Mutating a nanobody against a DUF2188 domain-containing protein

The target was a DUF2188 domain-containing protein from Gammaproteobacteria.

Target sequence: MKASQTYQCIVKFDGAGFWTNTIQKQRATCTWSDKVAASRLAERLFGEDNAYITRMPAQAGDHEKRVESRWELSCGNPKEVACDG

Starting nanobody, numbered sequentially along the chain: EVQLVESGGGLVQPGGSLRLSCAASGFKKKLREMSWVRQAPGKGLEWVAVILGRNGLTDYVDSVKGRFTISRDNAKKSLYLQMNSLRAEDTAVYYCARDSASDPYYPDGGFDVRGQGTLVTVSS

The predicted pose of the binder on its target:
Amino acid sequence: MKASQTYQCIVKFDGAGFWTNTIQKQRATCTWSDKVAASRLAERLFGEDNAYITRMPAQAGDHEKRVESRWELSCGNPKEVACDG
Amino acid sequence: EVQLVESGGGLVQPGGSLRLSCAASGFKKKLREMSWVRQAPGKGLEWVAVILGRNGLTDYVDSVKGRFTISRDNAKKSLYLQMNSLRAEDTAVYYCARDSASDPYYPDGGFDVRGQGTLVTVSS
């Protein structure tokens, strides 16, 4: 069984825009969309043609900590092999 | 030189539908992240919808969710906005555009790259 390479991304809103946590020294933002911020981070991590995002369930305490959404970032289609290069 | 040309606007009654088109030329890269934005009379630009990524993920401003659908044809370098259940508040000039913040070399966001716009008027 092959596991896909993935990262867990949290997107917060700071009143002026959405921003991601930092993964491998990369971070991304977007003024109007949390999904776009997550997608930009995935593209910076895996390349424009290989990046996928999947929405993850909210966790307790997310609203208090201004967590707008949670995403799994993956290289290639999550139902396919992990990225090699 | 990048050029974006919007079309498909017009006058429509509330509850009606319109389909906007945007023809893009001069892009050096594929049309990955592209947006529709609008400017209502007396207001600033408002982001409406985005399509992004290889798999065509989309997002919308809350006021149009369930009514508008963005789509893209990368082979024709075209962007579309299907607008259903139109309301008077949707009256605006609509532009196809790209947020400069999608490129890491543009630290400030903005929709500086956009066309001349196409007017949508929703009126009884």

Every structure and effect described here was predicted, and none rests on a binding measurement.

1. The first design introduced L52Q+G53H+D99Y into the starting nanobody, which served as the parent. In CDR2, L52 had rested on target V36 and S39, and G53 had grazed target E43. In CDR3, D99 had lain against target W32 and formed a salt bridge with target R40. The design ranked worse and was dropped. It could not be placed reliably on the target, so crowding by the larger side chains was only a possibility, and no single mutation could be blamed.

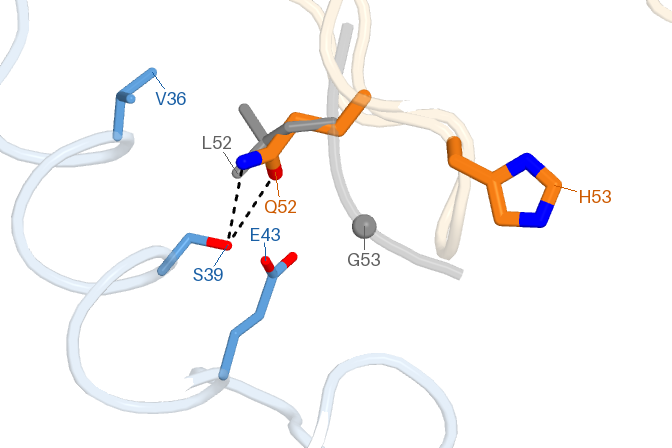
L52Q+G53H beside target V36, S39 and E43, with old side chains in gray, new ones in orange and target residues in blue. The close-ups each come from a single predicted structure, whose polar contacts are dashed; the text goes by what most predictions agree on, which may be fewer bonds.

2. L57V shortened a CDR2 side chain that had leaned on I53, in a strand of the target. The mutation was expected to hurt, and the parent stayed. No dependable model of the complex emerged, leaving no contacts to explain the result.

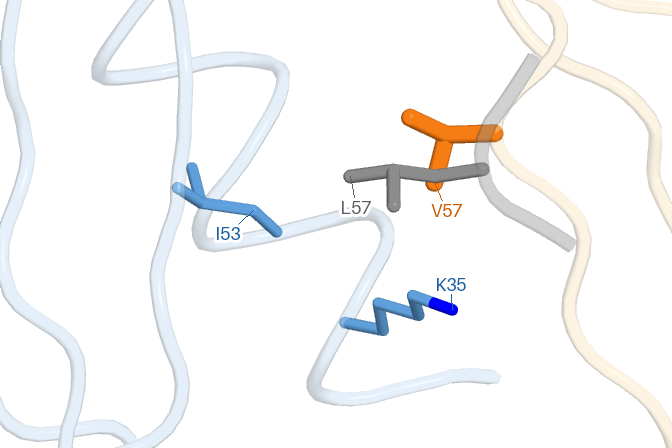
L57V with target K35 and I53.

3. K30R+N55Q+G109D altered all three CDRs. K30 had formed a salt bridge with target D49, N55 had rested on target Y52, and G109 had lacked a stable partner. This design ranked better and became the parent. R30 made no lasting contact, while Q55 kept Y52 and added a hydrogen bond to the backbone of target I53. D109 settled against target C30, T31 and W32, with a backbone hydrogen bond to T31 and a salt bridge to target R40. Nanobody S102, D103 and Y105 also gained contacts. Anchoring of CDR3 was a plausible reason for the gain, although no mutation was tested alone.

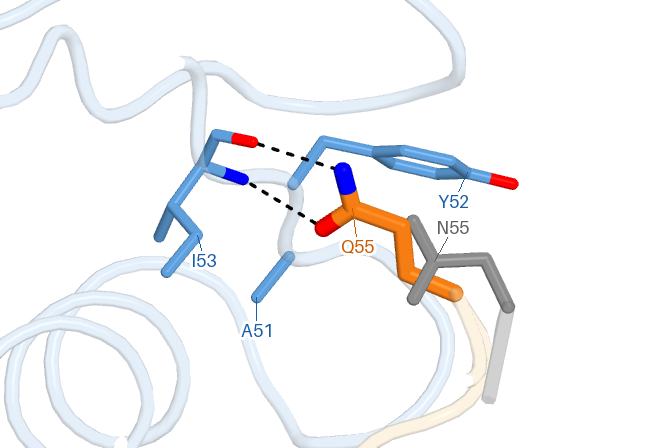
N55Q alongside target A51, Y52 and I53.

4. D99I replaced the CDR3 aspartate that had paired with target R40. The change was expected to help and was carried forward. I99 gave up the salt bridge and lay against target W32. With nanobody E33 and D109 already offering negative charge to R40, a third acid was probably worth less than a nonpolar side chain beside the tryptophan ring.

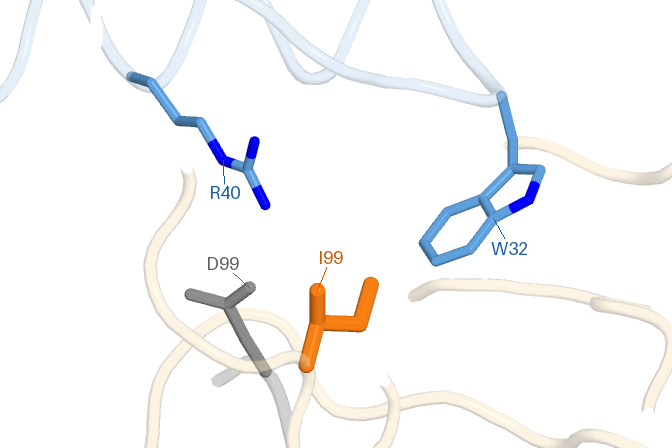
D99I with target W32 and R40.

5. Y106D put an acid in place of a CDR3 tyrosine that had only brushed target W19 and T29. The design ranked far worse than the parent and was discarded. D106 found no stable partner, nanobody Y105 left target R27, and nanobody P107 left target G17 and W19. A new hydrogen bond from nanobody R32 to the backbone of target E48 did not compensate. Despite its light contact, the tyrosine may have held its neighbors in position.

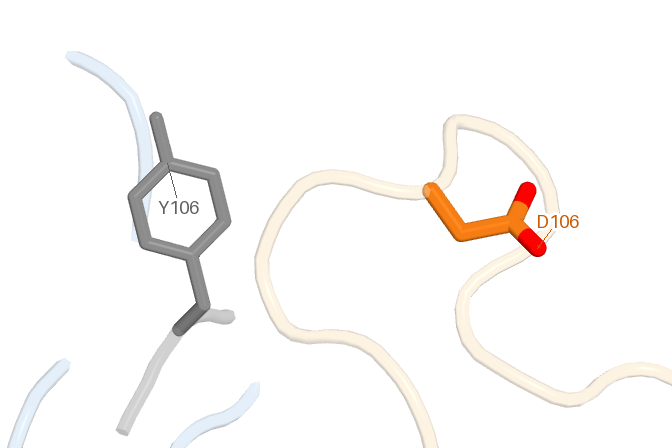
Y106D, with the parent superimposed on the new pose.

6. In L57D+S102L+F111Y, the outgoing L57 had touched target I53, S102 had hydrogen-bonded to target R40 and the T29 backbone, and F111 had rested on target W32. Together the mutations were expected to hurt greatly, and none was kept. D57 and Y111 made only glancing contacts, while L102 lay against target E43 and R44. Nanobody I99, D103 and P107 each lost an interaction. Adding polarity at two nonpolar contacts while removing a hydrogen-bonding hydroxyl could explain the decline, but the effects could not be separated.

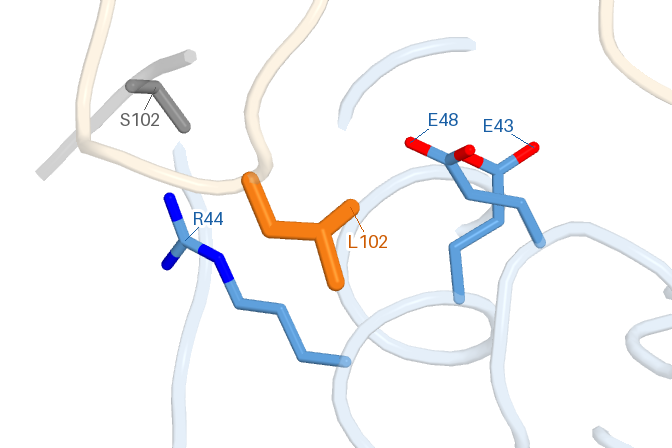
S102L near target E43, R44 and E48, with the parent overlaid on the new pose.

7. Y106G removed the side chain that had skimmed target W19 and T29. It ranked worse, so the parent was retained. G106 remained in faint contact with both residues, but nanobody Y105 again came away from target R27. The flexibility of glycine may have loosened the loop, and the greater penalty for aspartate suggested that a charge here cost more than the loss of bulk alone.

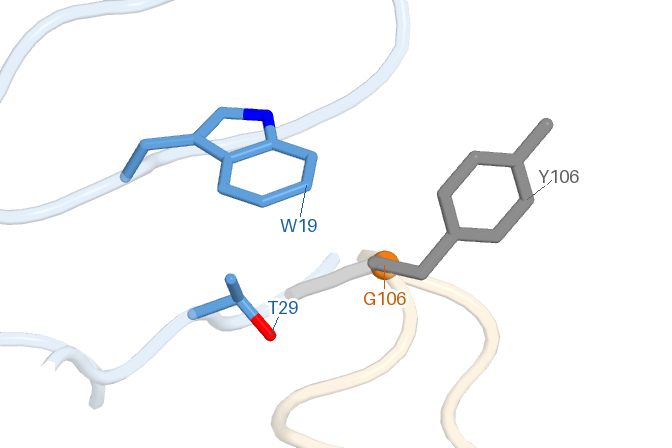
Y106G with target W19 and T29.

8. R32L exchanged a CDR1 arginine that had formed salt bridges with target E43 and E48 and also lain against E48. The design ranked about the same and was not adopted. L32 had no persistent contact with the target. The salt bridges apparently contributed little overall, as often happens when water competes for charged groups.

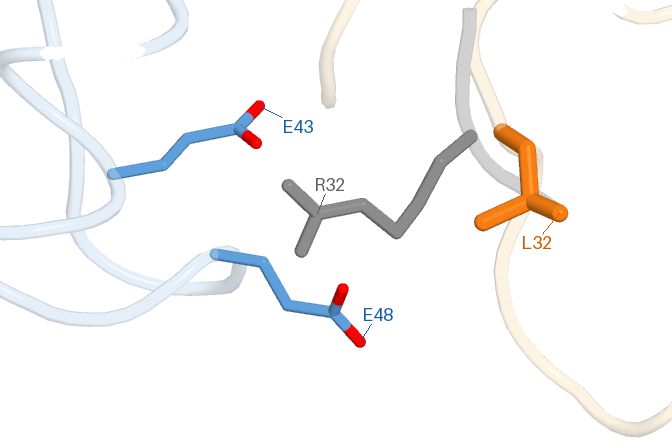
R32L with target E43 and E48.

9. Y105D changed the CDR3 tyrosine that had lain along target R27. It was expected neither to help nor to hurt, and the parent kept its tyrosine. D105 formed a salt bridge with the same arginine. Because arginine offers both a flat surface and a positive charge, one interaction probably substituted for the other.

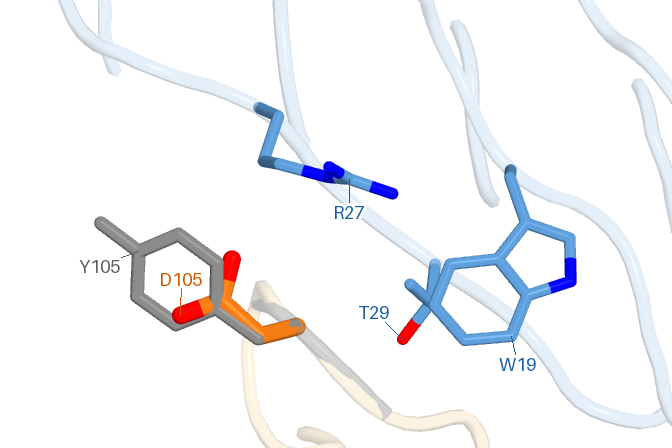
Y105D near target W19, R27 and T29.

10. E33F+P104Q replaced E33 of CDR1, which had lain against target R40 in a salt bridge, and P104 of CDR3, which had made a backbone hydrogen bond to target R27. The pair ranked worse and was set aside. F33 spread over target S39, R40 and E43, whereas Q104 held no stable contact. Nanobody S100 and Y106 gained interactions, but P107 lost its hold on target G17, W19 and T31. The missing charge pair, the loss of a loop-stiffening proline, or both could have been responsible.

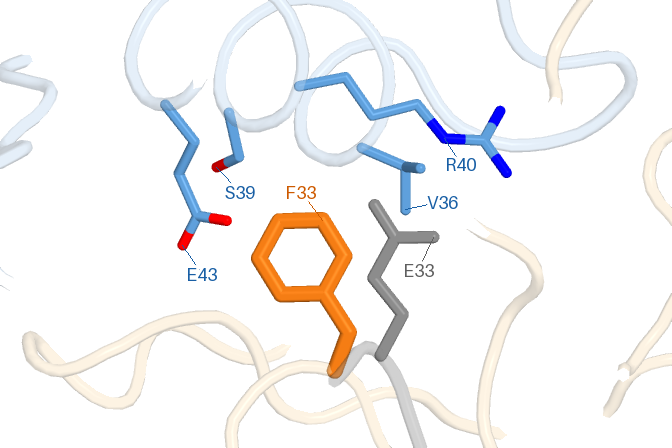
E33F among target V36, S39, R40 and E43.

11. P104E changed only the proline whose backbone had bonded to target R27. This mutation was expected to hurt substantially, and the parent stood. E104 made a backbone hydrogen bond to target R44 instead. Nanobody D103 lost its bond to target T29, and nanobody P107 parted from target G17 and W19. Proline restricts backbone rotation, so it probably maintained a loop shape that presented these neighbors to the target.

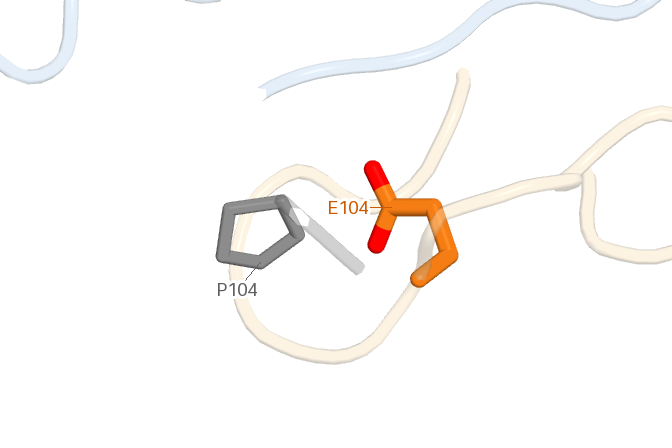
P104E, with the parent aligned to the new pose.

12. S102Y+F111L enlarged the serine that had hydrogen-bonded to target T29 and R40, and removed the aromatic ring that had met target W32. The result ranked worse and was not kept. Neither new residue engaged the target consistently, and nanobody P107 lost its backbone hydrogen bond to target T31. As in design 6, a small polar residue at 102 and phenylalanine at 111 seemed the better fit, though the two positions were never varied separately.

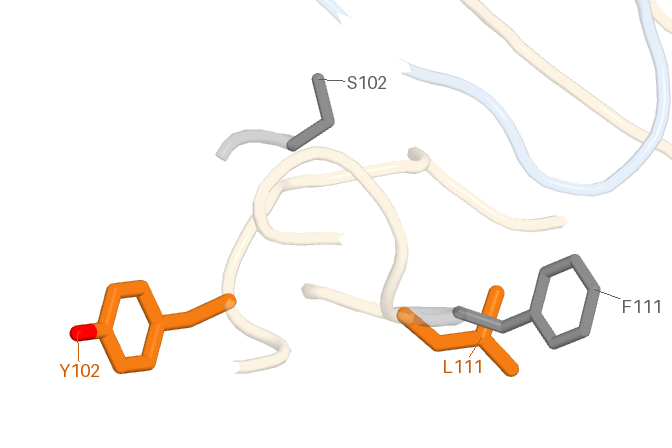
S102Y+F111L, with the parent superimposed on the new pose.

13. L57V+A101T combined a change at L57, which had rested on target I53, with one at A101, a CDR3 residue without a regular target contact. The design ranked better and became the new parent. V57 touched both K35 and I53 of the target, while T101 remained unengaged. Nanobody R54 gained contact with target D49, and nanobody D109 lost contact with target C30. Since L57V alone had ranked worse in design 2, the gain may have depended on T101 or on the mutations acquired in between.

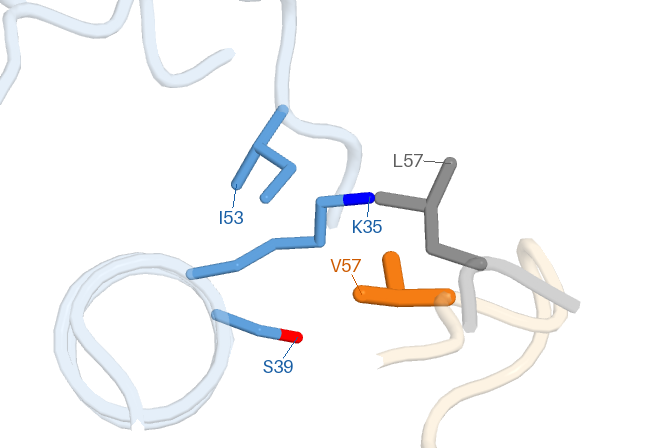
L57V with target K35, S39 and I53.

14. R30K+Y106D restored the original lysine in CDR1 and placed an acid in CDR3. In the parent, R30 had formed a salt bridge with target D49, and Y106 had rested on target W19 with a backbone hydrogen bond to target T29. The combination was expected to hurt severely and was rejected. Neither new residue kept a stable contact. Nanobody R32 took over the pairing with D49, but nanobody D59, D103 and P107 lost interactions. Design 5 made Y106D the likelier cause.

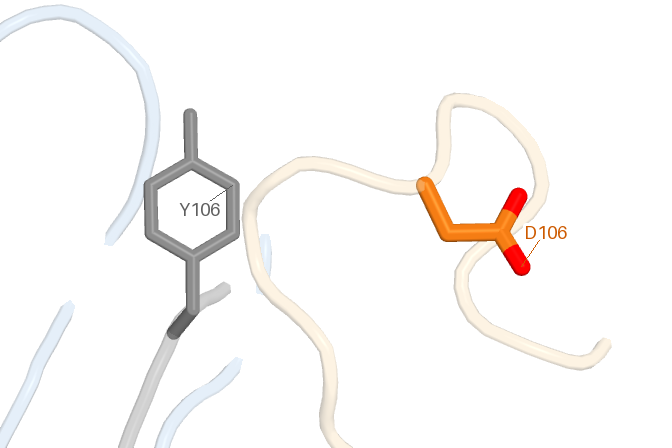
Y106D, with the parent overlaid on the new pose.

15. Y106D+P107Y altered adjacent CDR3 residues. Y106 had engaged target W19 and T29, while P107 had nestled among target A16, G17, W19, T29 and C30 and made a backbone hydrogen bond to T31. This design ranked far worse, leaving the parent in place. Both positions kept their backbone bonds, and Y107 touched target D14, W19 and T29, hydrogen-bonding to D14. However, D106 no longer rested on W19, and nanobody D109 lost its backbone bond to T31. The new tyrosine apparently could not offset the acid at 106, and may have fitted less snugly than proline.

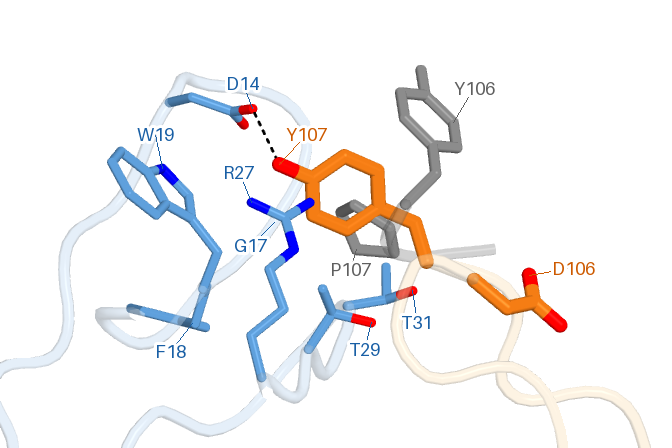
Y106D+P107Y near target D14, G17, W19, T29 and T31.

16. D103N+Y106I changed two residues that had each made a backbone hydrogen bond to target T29, with Y106 also lying on target W19. The ranking was essentially unchanged, and the parent was retained. N103 and I106 preserved both bonds, although the W19 contact disappeared. This suggested that the charge at 103 was dispensable and that a bulky nonpolar residue at 106 could support the loop without an aromatic ring.

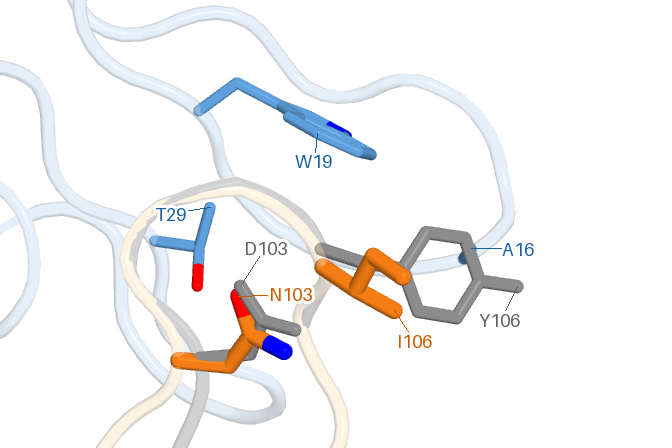
D103N+Y106I with target A16, W19 and T29.

Design 13 was the best overall, carrying K30R+N55Q+L57V+D99I+A101T+G109D. It ranked far better than the starting nanobody, and its interface was predicted with moderate confidence.

Final sequence: EVQLVESGGGLVQPGGSLRLSCAASGFKKRLREMSWVRQAPGKGLEWVAVILGRQGVTDYVDSVKGRFTISRDNAKKSLYLQMNSLRAEDTAVYYCARISTSDPYYPDDGFDVRGQGTLVTVSS

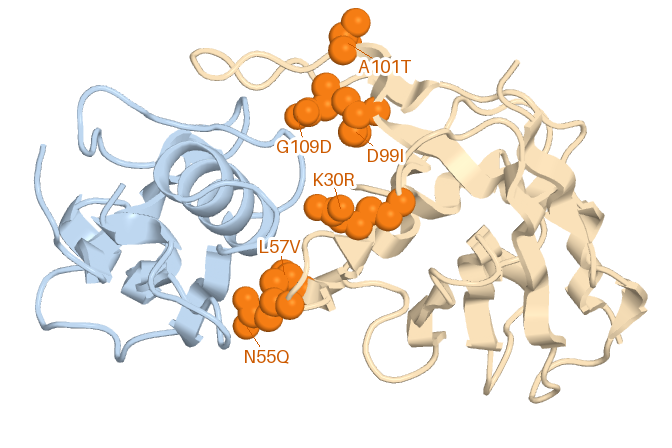
The final complex, with the target in pale blue, the nanobody in pale orange and side chains that differ from the start as orange spheres.

The predictions favored a CDR3 lying along target T29 to W32, held by backbone hydrogen bonds from nanobody positions 103, 106, 107 and 109. The preferred loop had proline at 104 and 107, a bulky uncharged residue at 106, and an aspartate at 109 that joined nanobody E33 in pairing with target R40. Target W32 suited nonpolar company from nanobody W47 and F111. Isoleucine was also preferred to aspartate at nanobody position 99, although its W32 contact did not persist in the final model.

In CDR2, the favored arrangement placed nonpolar V50 and L52 on the target helix at V36, Q55 within hydrogen-bonding reach of the target I53 backbone, and an aliphatic residue at 57 against I53, with the choice of leucine or valine depending on the rest of the sequence. Nanobody positions 32, 103 and 105 tolerated the substitutions tried. The predictions argued most clearly against aspartate or glycine at 106 and glutamate at 104. On the weaker evidence of combined mutations, they also discouraged enlarging S102 or replacing E33, L52, G53, P107 or F111 of the nanobody.